# Designing a minibinder against a putative pterin-4-alpha-carbinolamine dehydratase

The target is a bacterial protein, a putative pterin-4-alpha-carbinolamine dehydratase.

Target sequence: MQTQSARLSDEEIQVRLLGISDWQLERGELQSTFSLASFPQAIFFVDAIAHIAEVEQHHPDIGIAYDKVTLRIATHSAGGITEKDFKLARRVNQLWQVLSAL

The site is mostly helical, spanning target residues Pro40 to Glu56 and Lys87 to Ala101, with Leu36 and Leu102 in loops. The 91-residue binder faces it mainly with its fourth helix, assisted by its first.

Starting binder: MDLEEAIAGIEKLVKNSPVSRRRARRILRYVKEALENSPEAKEIKRSLEEMNSKPPDPEEYEEAKLNYETAVLRLKFRIAAGIVFLRDPED

Co-folded model of the target and the binder:
């Protein structure tokens, strides 16, 4: 059942955070902030993230402050952080890497 | 960024990726589809036609130029999102 991810322990979370050093645990959520070159690019980044989230069937909280995009990811139905949260964070990082190469 | 720069960046990214020939073909097919049939591609064609119309109205030209530049940027991000899944799917 792909919809029932187990909540990760604090130790499991810390190990996985080593693989995504641009993310931190903040108030029980994975959080990172990305700076784009302009406001339209921040909006387009959010649109690309929306596509990724729909494919993964897991959605972040998204904050936009002009050219900065803040993402917060948790699995509220599990009461914490799950593997789905880390997978989404890794997909966002992959998007960032592709955009940086273009 | 103009469309030619975006295309060059995609070609370089595909060339430098450690992907199979099958995966590279899928990526290029996806990119071709996006360049030909996306809403952004249609806007790029429309805005270029407006910019090249004669005689050009300066206000209409500047609006068309903005629409062109915006559509190119949107297309870049659309393509990048698709490449994420085609290049390196997670196991």
């Amino acid at each position: 059942m792909q919809t029932q991810s187990a909540r990760l322990s604090d130790e499991e979370i810390q190990v996985r955070l080593l693989g995504i050093s641009d993310w931190q645990l903040e108030r029980g959520e994975l959080q990172s902030t990305f700076s784009l070159a302009s406001f339209p690019q921040a909006i387009f980044f959010v649109d690309a993230i929306a596509h990724i989230a729909e494919v993964e069937q897991h959605h972040p909280d998204i904050g936009i402050a002009y050219d900065k995009v803040t993402l917060r990811i948790a699995t509220h139905s599990a009461g914490g952080i799950t593997e789905k949260d880390f997978k989404l964070a890794r997909r966002v990082n992959q998007l960032w890497q592709v955009l940086s190469a273009l | 960024m103009d469309l030619e720069e975006a295309i060059a960046g995609i070609e370089k990214l595909v060339k430098n990726s450690p992907v199979s020939r099958r995966r590279a073909r899928r990526i290029l097919r996806y990119v071709k589809e996006a360049l030909e049939n996306s809403p952004e591609a249609k806007e790029i064609k429309r805005s270029l036609e407006e910019m090249n119309s004669k005689p050009p109205d300066p206000e209409e030209y500047e609006e068309a130029k903005l629409n062109y530049e915006t559509a190119v940027l949107r297309l870049k991000f659309r393509i990048a999102a698709g490449i994420v899944f085609l290049r390196d799917p997670e196991d």

Every structure and every effect on binding here is computed by a model rather than measured. Substitutions are always in the binder, and each candidate is built on and compared with the working design, the best so far.

## Thr70 to Leu

Can you predict what Thr70 to Leu does to target engagement? Probably it strengthens it, and this candidate becomes the working design.

In the fourth helix, threonine lies against the target's Phe44, whereas leucine meets Pro40. A longer, nonpolar side chain plausibly suits the proline ring. The binder's Asp88 also gains a hydrogen bond to the target's Gln94.

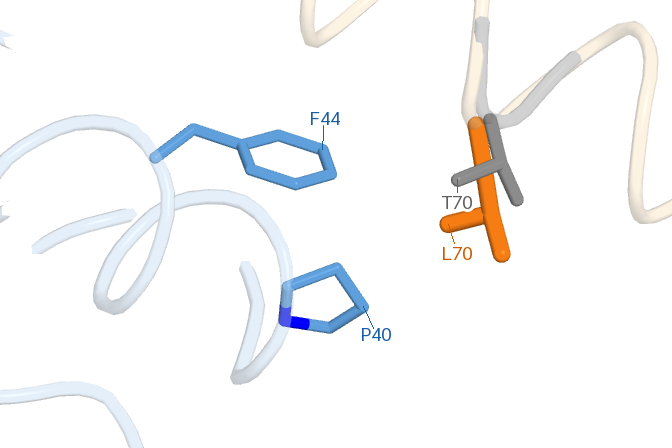
Thr70 to Leu, old side chain gray and new orange, with the target's Pro40 and Phe44 in blue. Each close-up shows one of several predicted models, with close polar atoms joined by dashes; the discussion ignores those that don't recur across predictions.

## Leu73 to Ile and Phe77 to Trp

Do Leu73 to Ile and Phe77 to Trp push affinity up or down? Far down, the model predicts.

Both sit in the fourth helix. Leu73 contacts the target's Gln41 and Phe44, while Phe77 nestles among those two, Leu36, Phe45 and Leu99. The candidate cannot be placed reliably. Tryptophan may be too bulky, though isoleucine could share the blame.

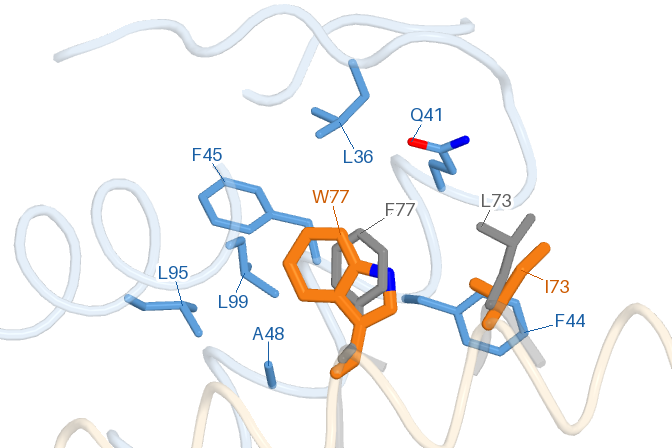
Leu73 to Ile and Phe77 to Trp near the target's Gln41, Phe44, Phe45 and Leu99.

## Ala80 to Tyr and Ile83 to Leu

If you tried Ala80 to Tyr with Ile83 to Leu, what would you anticipate? A steep decline in predicted binding.

Further along that helix, both original residues touch the target's Val98, and Ala80 also meets Leu99. No dependable arrangement emerges afterward. Tyrosine may not fit where a methyl group sits, but neither substitution is tested alone.

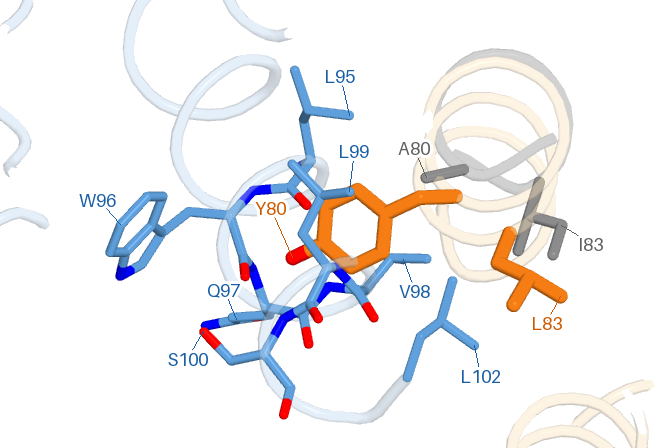
Ala80 to Tyr and Ile83 to Leu, overlaid on the earlier complex near the target's Val98 and Leu99.

## Ile83 to Ala

What follows for engagement from Ile83 to Ala? It probably weakens.

Alanine still reaches the target's Val98, but presumably covers less of it. The binder's Val84 gains contact with the target's Arg91, while its Asp88 loses hydrogen bonds to Arg91 and Gln94.

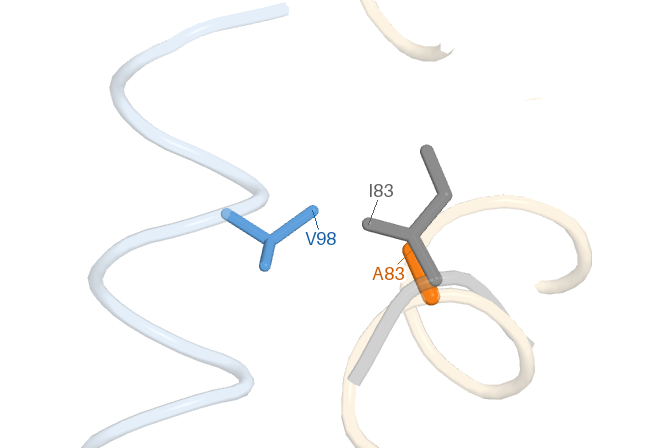
Ile83 to Ala beside the target's Val98.

## Gly9 to Lys and Pro89 to Ala

Which way do Gly9 to Lys and Pro89 to Ala move affinity? Down, by prediction.

Position 9, in the first helix, only grazes the target's Leu102 either way. In the tail, Pro89 makes a backbone hydrogen bond to the target's Arg91 that alanine lacks, and the binder's Phe85 loses that arginine too. Proline's rigidity may help position the tail.

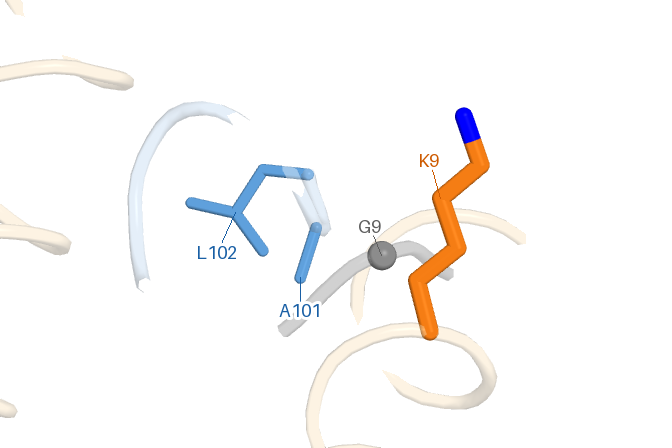
Gly9 to Lys near the target's Ala101 and Leu102.

## Phe77 to Thr and Val84 to Glu

What would you expect from Phe77 to Thr with Val84 to Glu? Much poorer predicted binding.

The model finds no convincing placement. Threonine likely underfills the space Phe77 occupies, and glutamate puts charge where Val84 lies against the target's Gln94 and Leu95. Either could be costly.

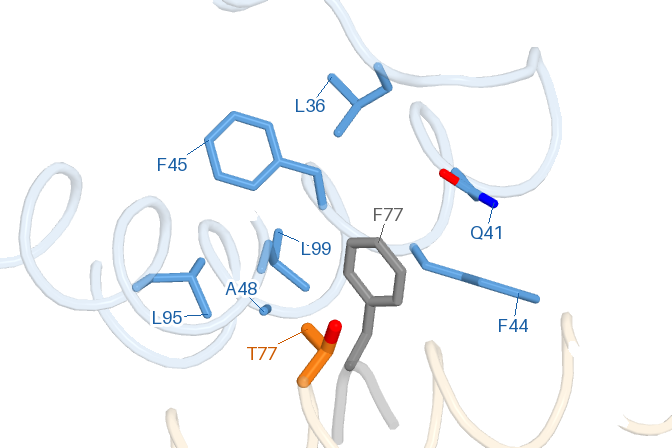
Phe77 to Thr among the target's Leu36, Phe44, Phe45 and Leu99.

## Asp91 to Glu

How does Asp91 to Glu affect engagement? Probably not at all, so the working design stays.

The binder's terminal aspartate has no lasting partner. The longer glutamate forms a salt bridge with the target's Arg90 and backbone hydrogen bonds with Lys87 and Arg91. The binder's Asp88, however, lets go of the target's Gln94, perhaps offsetting the gain.

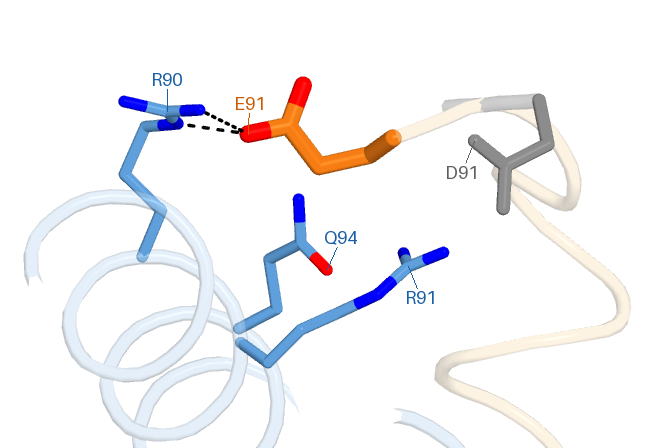
Asp91 to Glu near the target's Arg90, Arg91 and Gln94, with the old binder overlaid on the new complex.

## Ile83 to Ala and Glu90 to Ala

Does affinity rise or fall with Ile83 to Ala plus Glu90 to Ala? It is predicted to fall.

Ile83 rests on the target's Val98 and the tail's Glu90 on Arg91, but neither alanine keeps a stable contact. The binder's Asp88 again loses its hydrogen bonds. Since Ala83 alone already scores as a setback, the role of position 90 remains unclear.

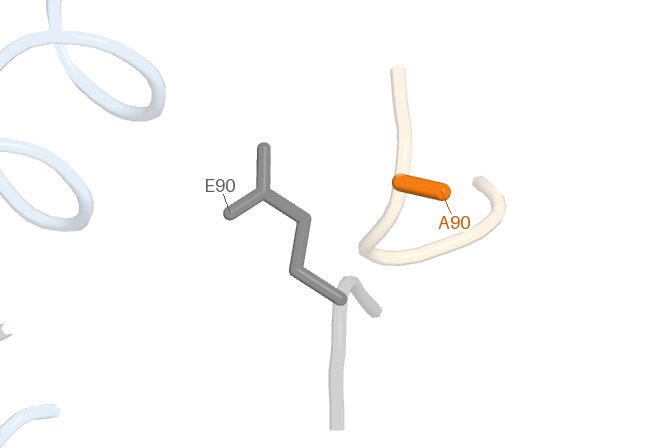
Glu90 to Ala, with the old binder overlaid on the new complex and no target residue near enough to draw.

## Ala24 to Arg and Asp91 to Glu

Suppose you tried Ala24 to Arg with Asp91 to Glu: what would happen? Predicted binding improves, and this becomes the working design.

Position 24, in the second helix, has no consistent target contact before or after. Glu91 now leans on the target's Lys87, while the binder's Lys76 loses Leu99. Glu91 alone makes little difference, so Arg24 may act indirectly or together with it. The contacts do not explain the gain.

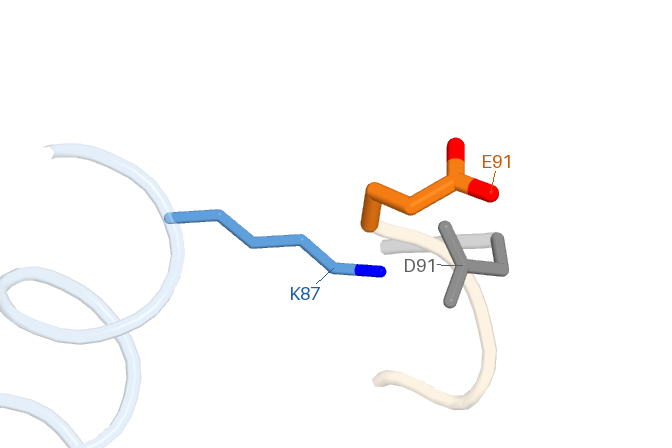
Asp91 to Glu beside the target's Lys87, with the old binder overlaid on the new complex.

## Arg74 to Val and Phe85 to Met

What do you predict for engagement after Arg74 to Val and Phe85 to Met? Probably a far weaker hold.

Both belong to the fourth helix. Valine keeps the target's Phe44 but cannot form arginine's salt bridge with Asp47, which the binder's Arg78 takes up. Methionine retains the target's Ile52, Val55 and Arg91, trading His51 for Glu56. The original charge placement, the aromatic ring or both may matter.

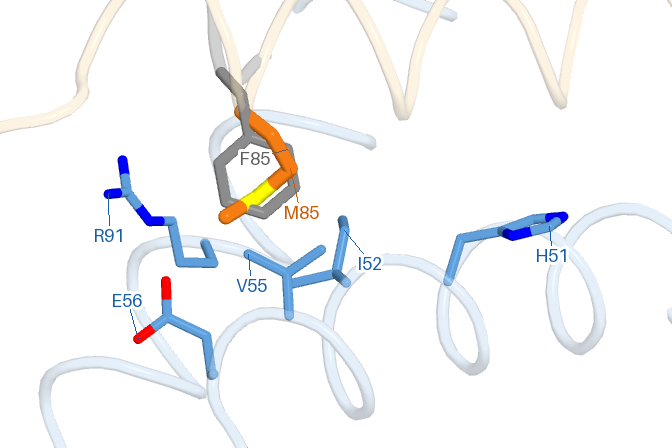
Phe85 to Met among the target's His51, Ile52, Val55, Glu56 and Arg91.

## Leu70 to Ile and Asp88 to Glu

In your opinion, do Leu70 to Ile and Asp88 to Glu raise or lower affinity? They lower it, in the model.

Isoleucine touches the target's Phe44 as well as Pro40. In the tail, Glu88 replaces a backbone hydrogen bond to the target's Arg91 with a salt bridge. These look like gains, so the contacts offer no clear explanation.

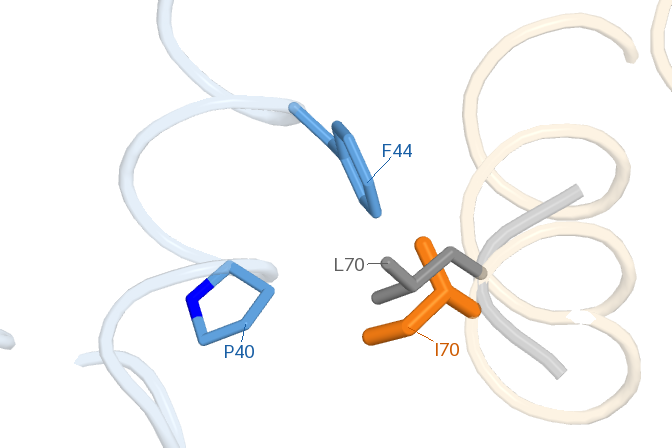
Leu70 to Ile beside the target's Pro40 and Phe44.

## Ile10 to Val and Glu91 to His

What outcome would you anticipate from Ile10 to Val with Glu91 to His? A predicted decline.

In the first helix, valine preserves contact with the target's Leu102. Histidine leaves the target's Lys87 and only brushes Val55 and Arg91. Several contacts shift, with the binder's Phe77 losing the target's Leu36 and Ala81 losing Ala48. Removing an acid near basic residues may contribute.

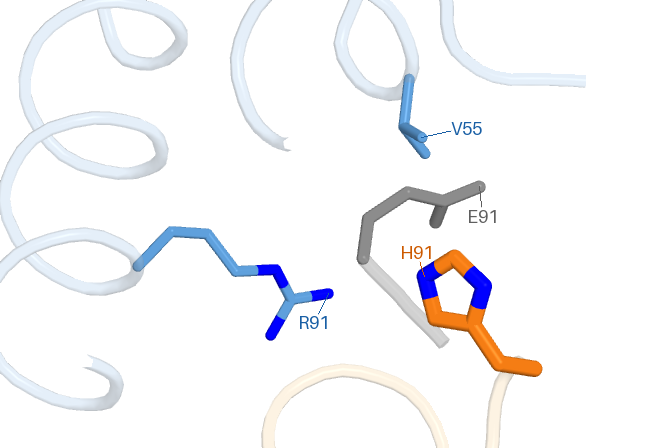
Glu91 to His near the target's Val55 and Arg91, with the old binder overlaid on the new complex.

## Leu13 to Ala and Lys76 to Asp

Can you foresee how Leu13 to Ala and Lys76 to Asp alter engagement? Probably they weaken it greatly.

From the first and fourth helices, both original residues flank the target's Leu102. Alanine merely skims it and Ala101. Aspartate still touches it but lacks lysine's long hydrocarbon stem. Both may leave this leucine poorly covered.

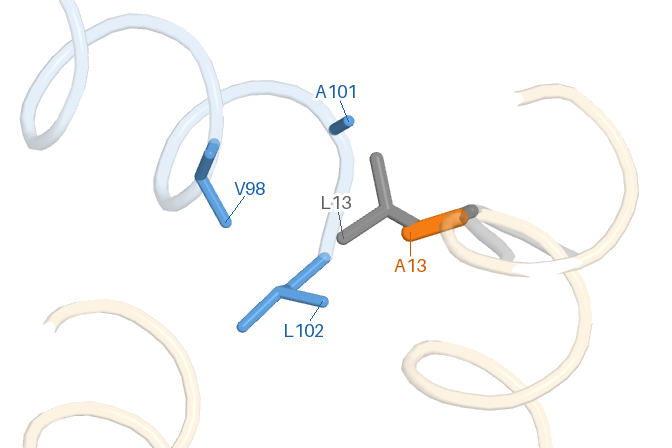
Leu13 to Ala near the target's Val98, Ala101 and Leu102.

## Arg74 to Lys and Phe77 to Met

Is affinity higher or lower with Arg74 to Lys and Phe77 to Met? Much lower, it is predicted.

Lysine keeps its charge and the target's Phe44, yet misses the Asp47 salt bridge. Methionine holds the target's Phe44, Phe45 and Leu99 but loses Leu36 and Gln41. Contacts with the target's Ala48 and His51 also go. Shape seems to matter beyond charge or hydrophobicity.

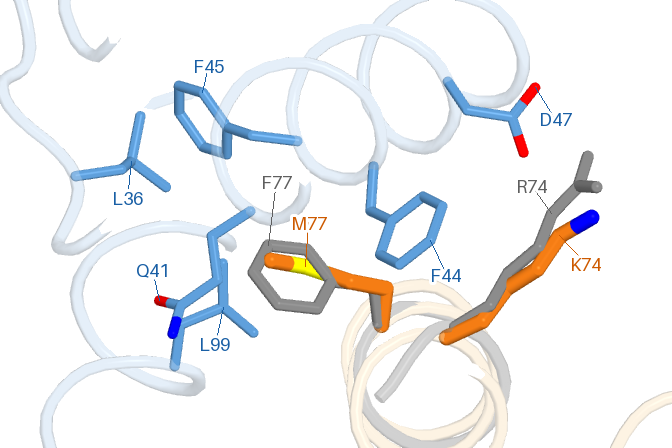
Arg74 to Lys and Phe77 to Met near the target's Leu36, Phe44, Phe45 and Asp47.

## Ala80 to Val and Glu91 to Trp

If you made Ala80 to Val and Glu91 to Trp, how would binding fare? Far worse, by prediction.

Valine retains the target's Val98 and Leu99, but the binder's Ile83 loses Val98, Phe77 loses Leu36, and Leu13 shifts from Leu102 to Val98. Extra bulk may nudge the helix away. Tryptophan also abandons the target's Lys87 for Val55, so the cause is uncertain.

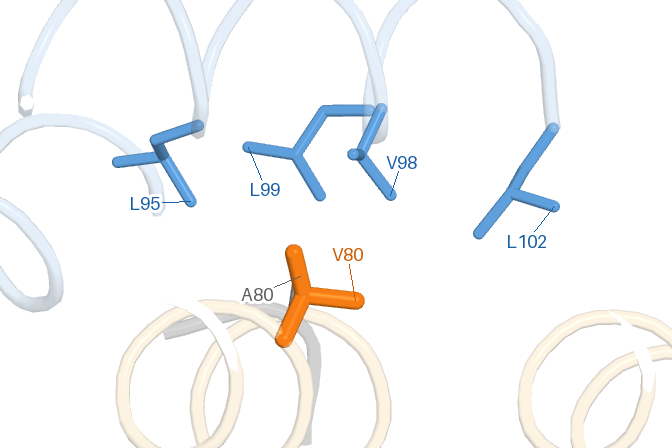
Ala80 to Val among the target's Leu95, Val98, Leu99 and Leu102.

## Arg74 to Asn and Glu91 to Tyr

What consequence do Arg74 to Asn and Glu91 to Tyr have for engagement? Probably a sharp weakening.

Asparagine touches the target's Phe44 without bridging to Asp47. Tyrosine leaves the target's Lys87 for Val55 and Arg91 and hydrogen-bonds to Glu56, while the binder's Asp88 loses its backbone bond to Arg91. The new contacts apparently cannot offset the losses.

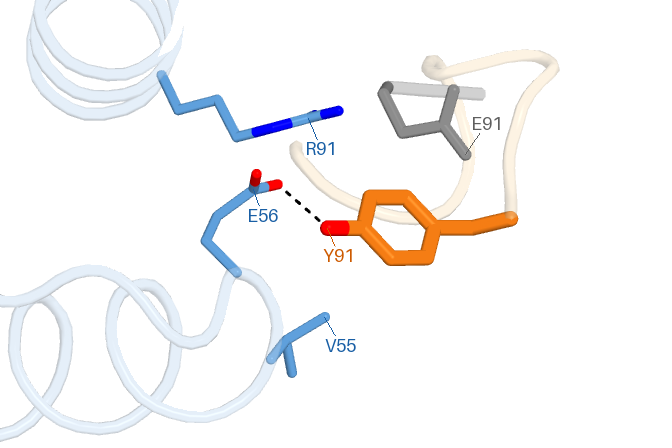
Glu91 to Tyr near the target's Val55, Glu56 and Arg91, with the old binder overlaid on the new complex.

## What this target wants

The best design carries Thr70 to Leu, Ala24 to Arg and Asp91 to Glu. Its interface is confidently modelled, and its predicted binding is far better than the starting binder's.

Final binder: MDLEEAIAGIEKLVKNSPVSRRRRRRILRYVKEALENSPEAKEIKRSLEEMNSKPPDPEEYEEAKLNYELAVLRLKFRIAAGIVFLRDPEE

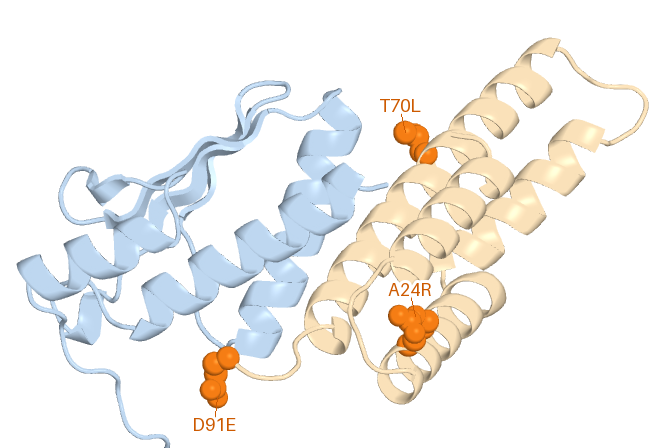
The final complex, target pale blue and binder pale orange, with substituted side chains as orange spheres.

The predictions favor a largely nonpolar face on the binder's fourth helix: Leu70 on the target's Pro40, Leu73 and Phe77 around Phe44, Ile83 on Val98, Val84 on Leu95, and Phe85 by His51 and Ile52. The binder's Ala80 and Ala81 supply small side chains at close approaches, while Ile10, Leu13 and Lys76 cover the target's Leu102.

Among polar residues, they favor the binder's Arg74 opposite the target's Asp47, and an acidic tail near the target's Lys87 and Arg91, with Arg24 accompanying Glu91 for unclear reasons.

They argue against trimming Ile83 and, less certainly because those substitutions come in pairs, against replacing Arg74 or Phe77, enlarging Ala80, putting acids at 76 or 84, or ending the binder with an aromatic residue.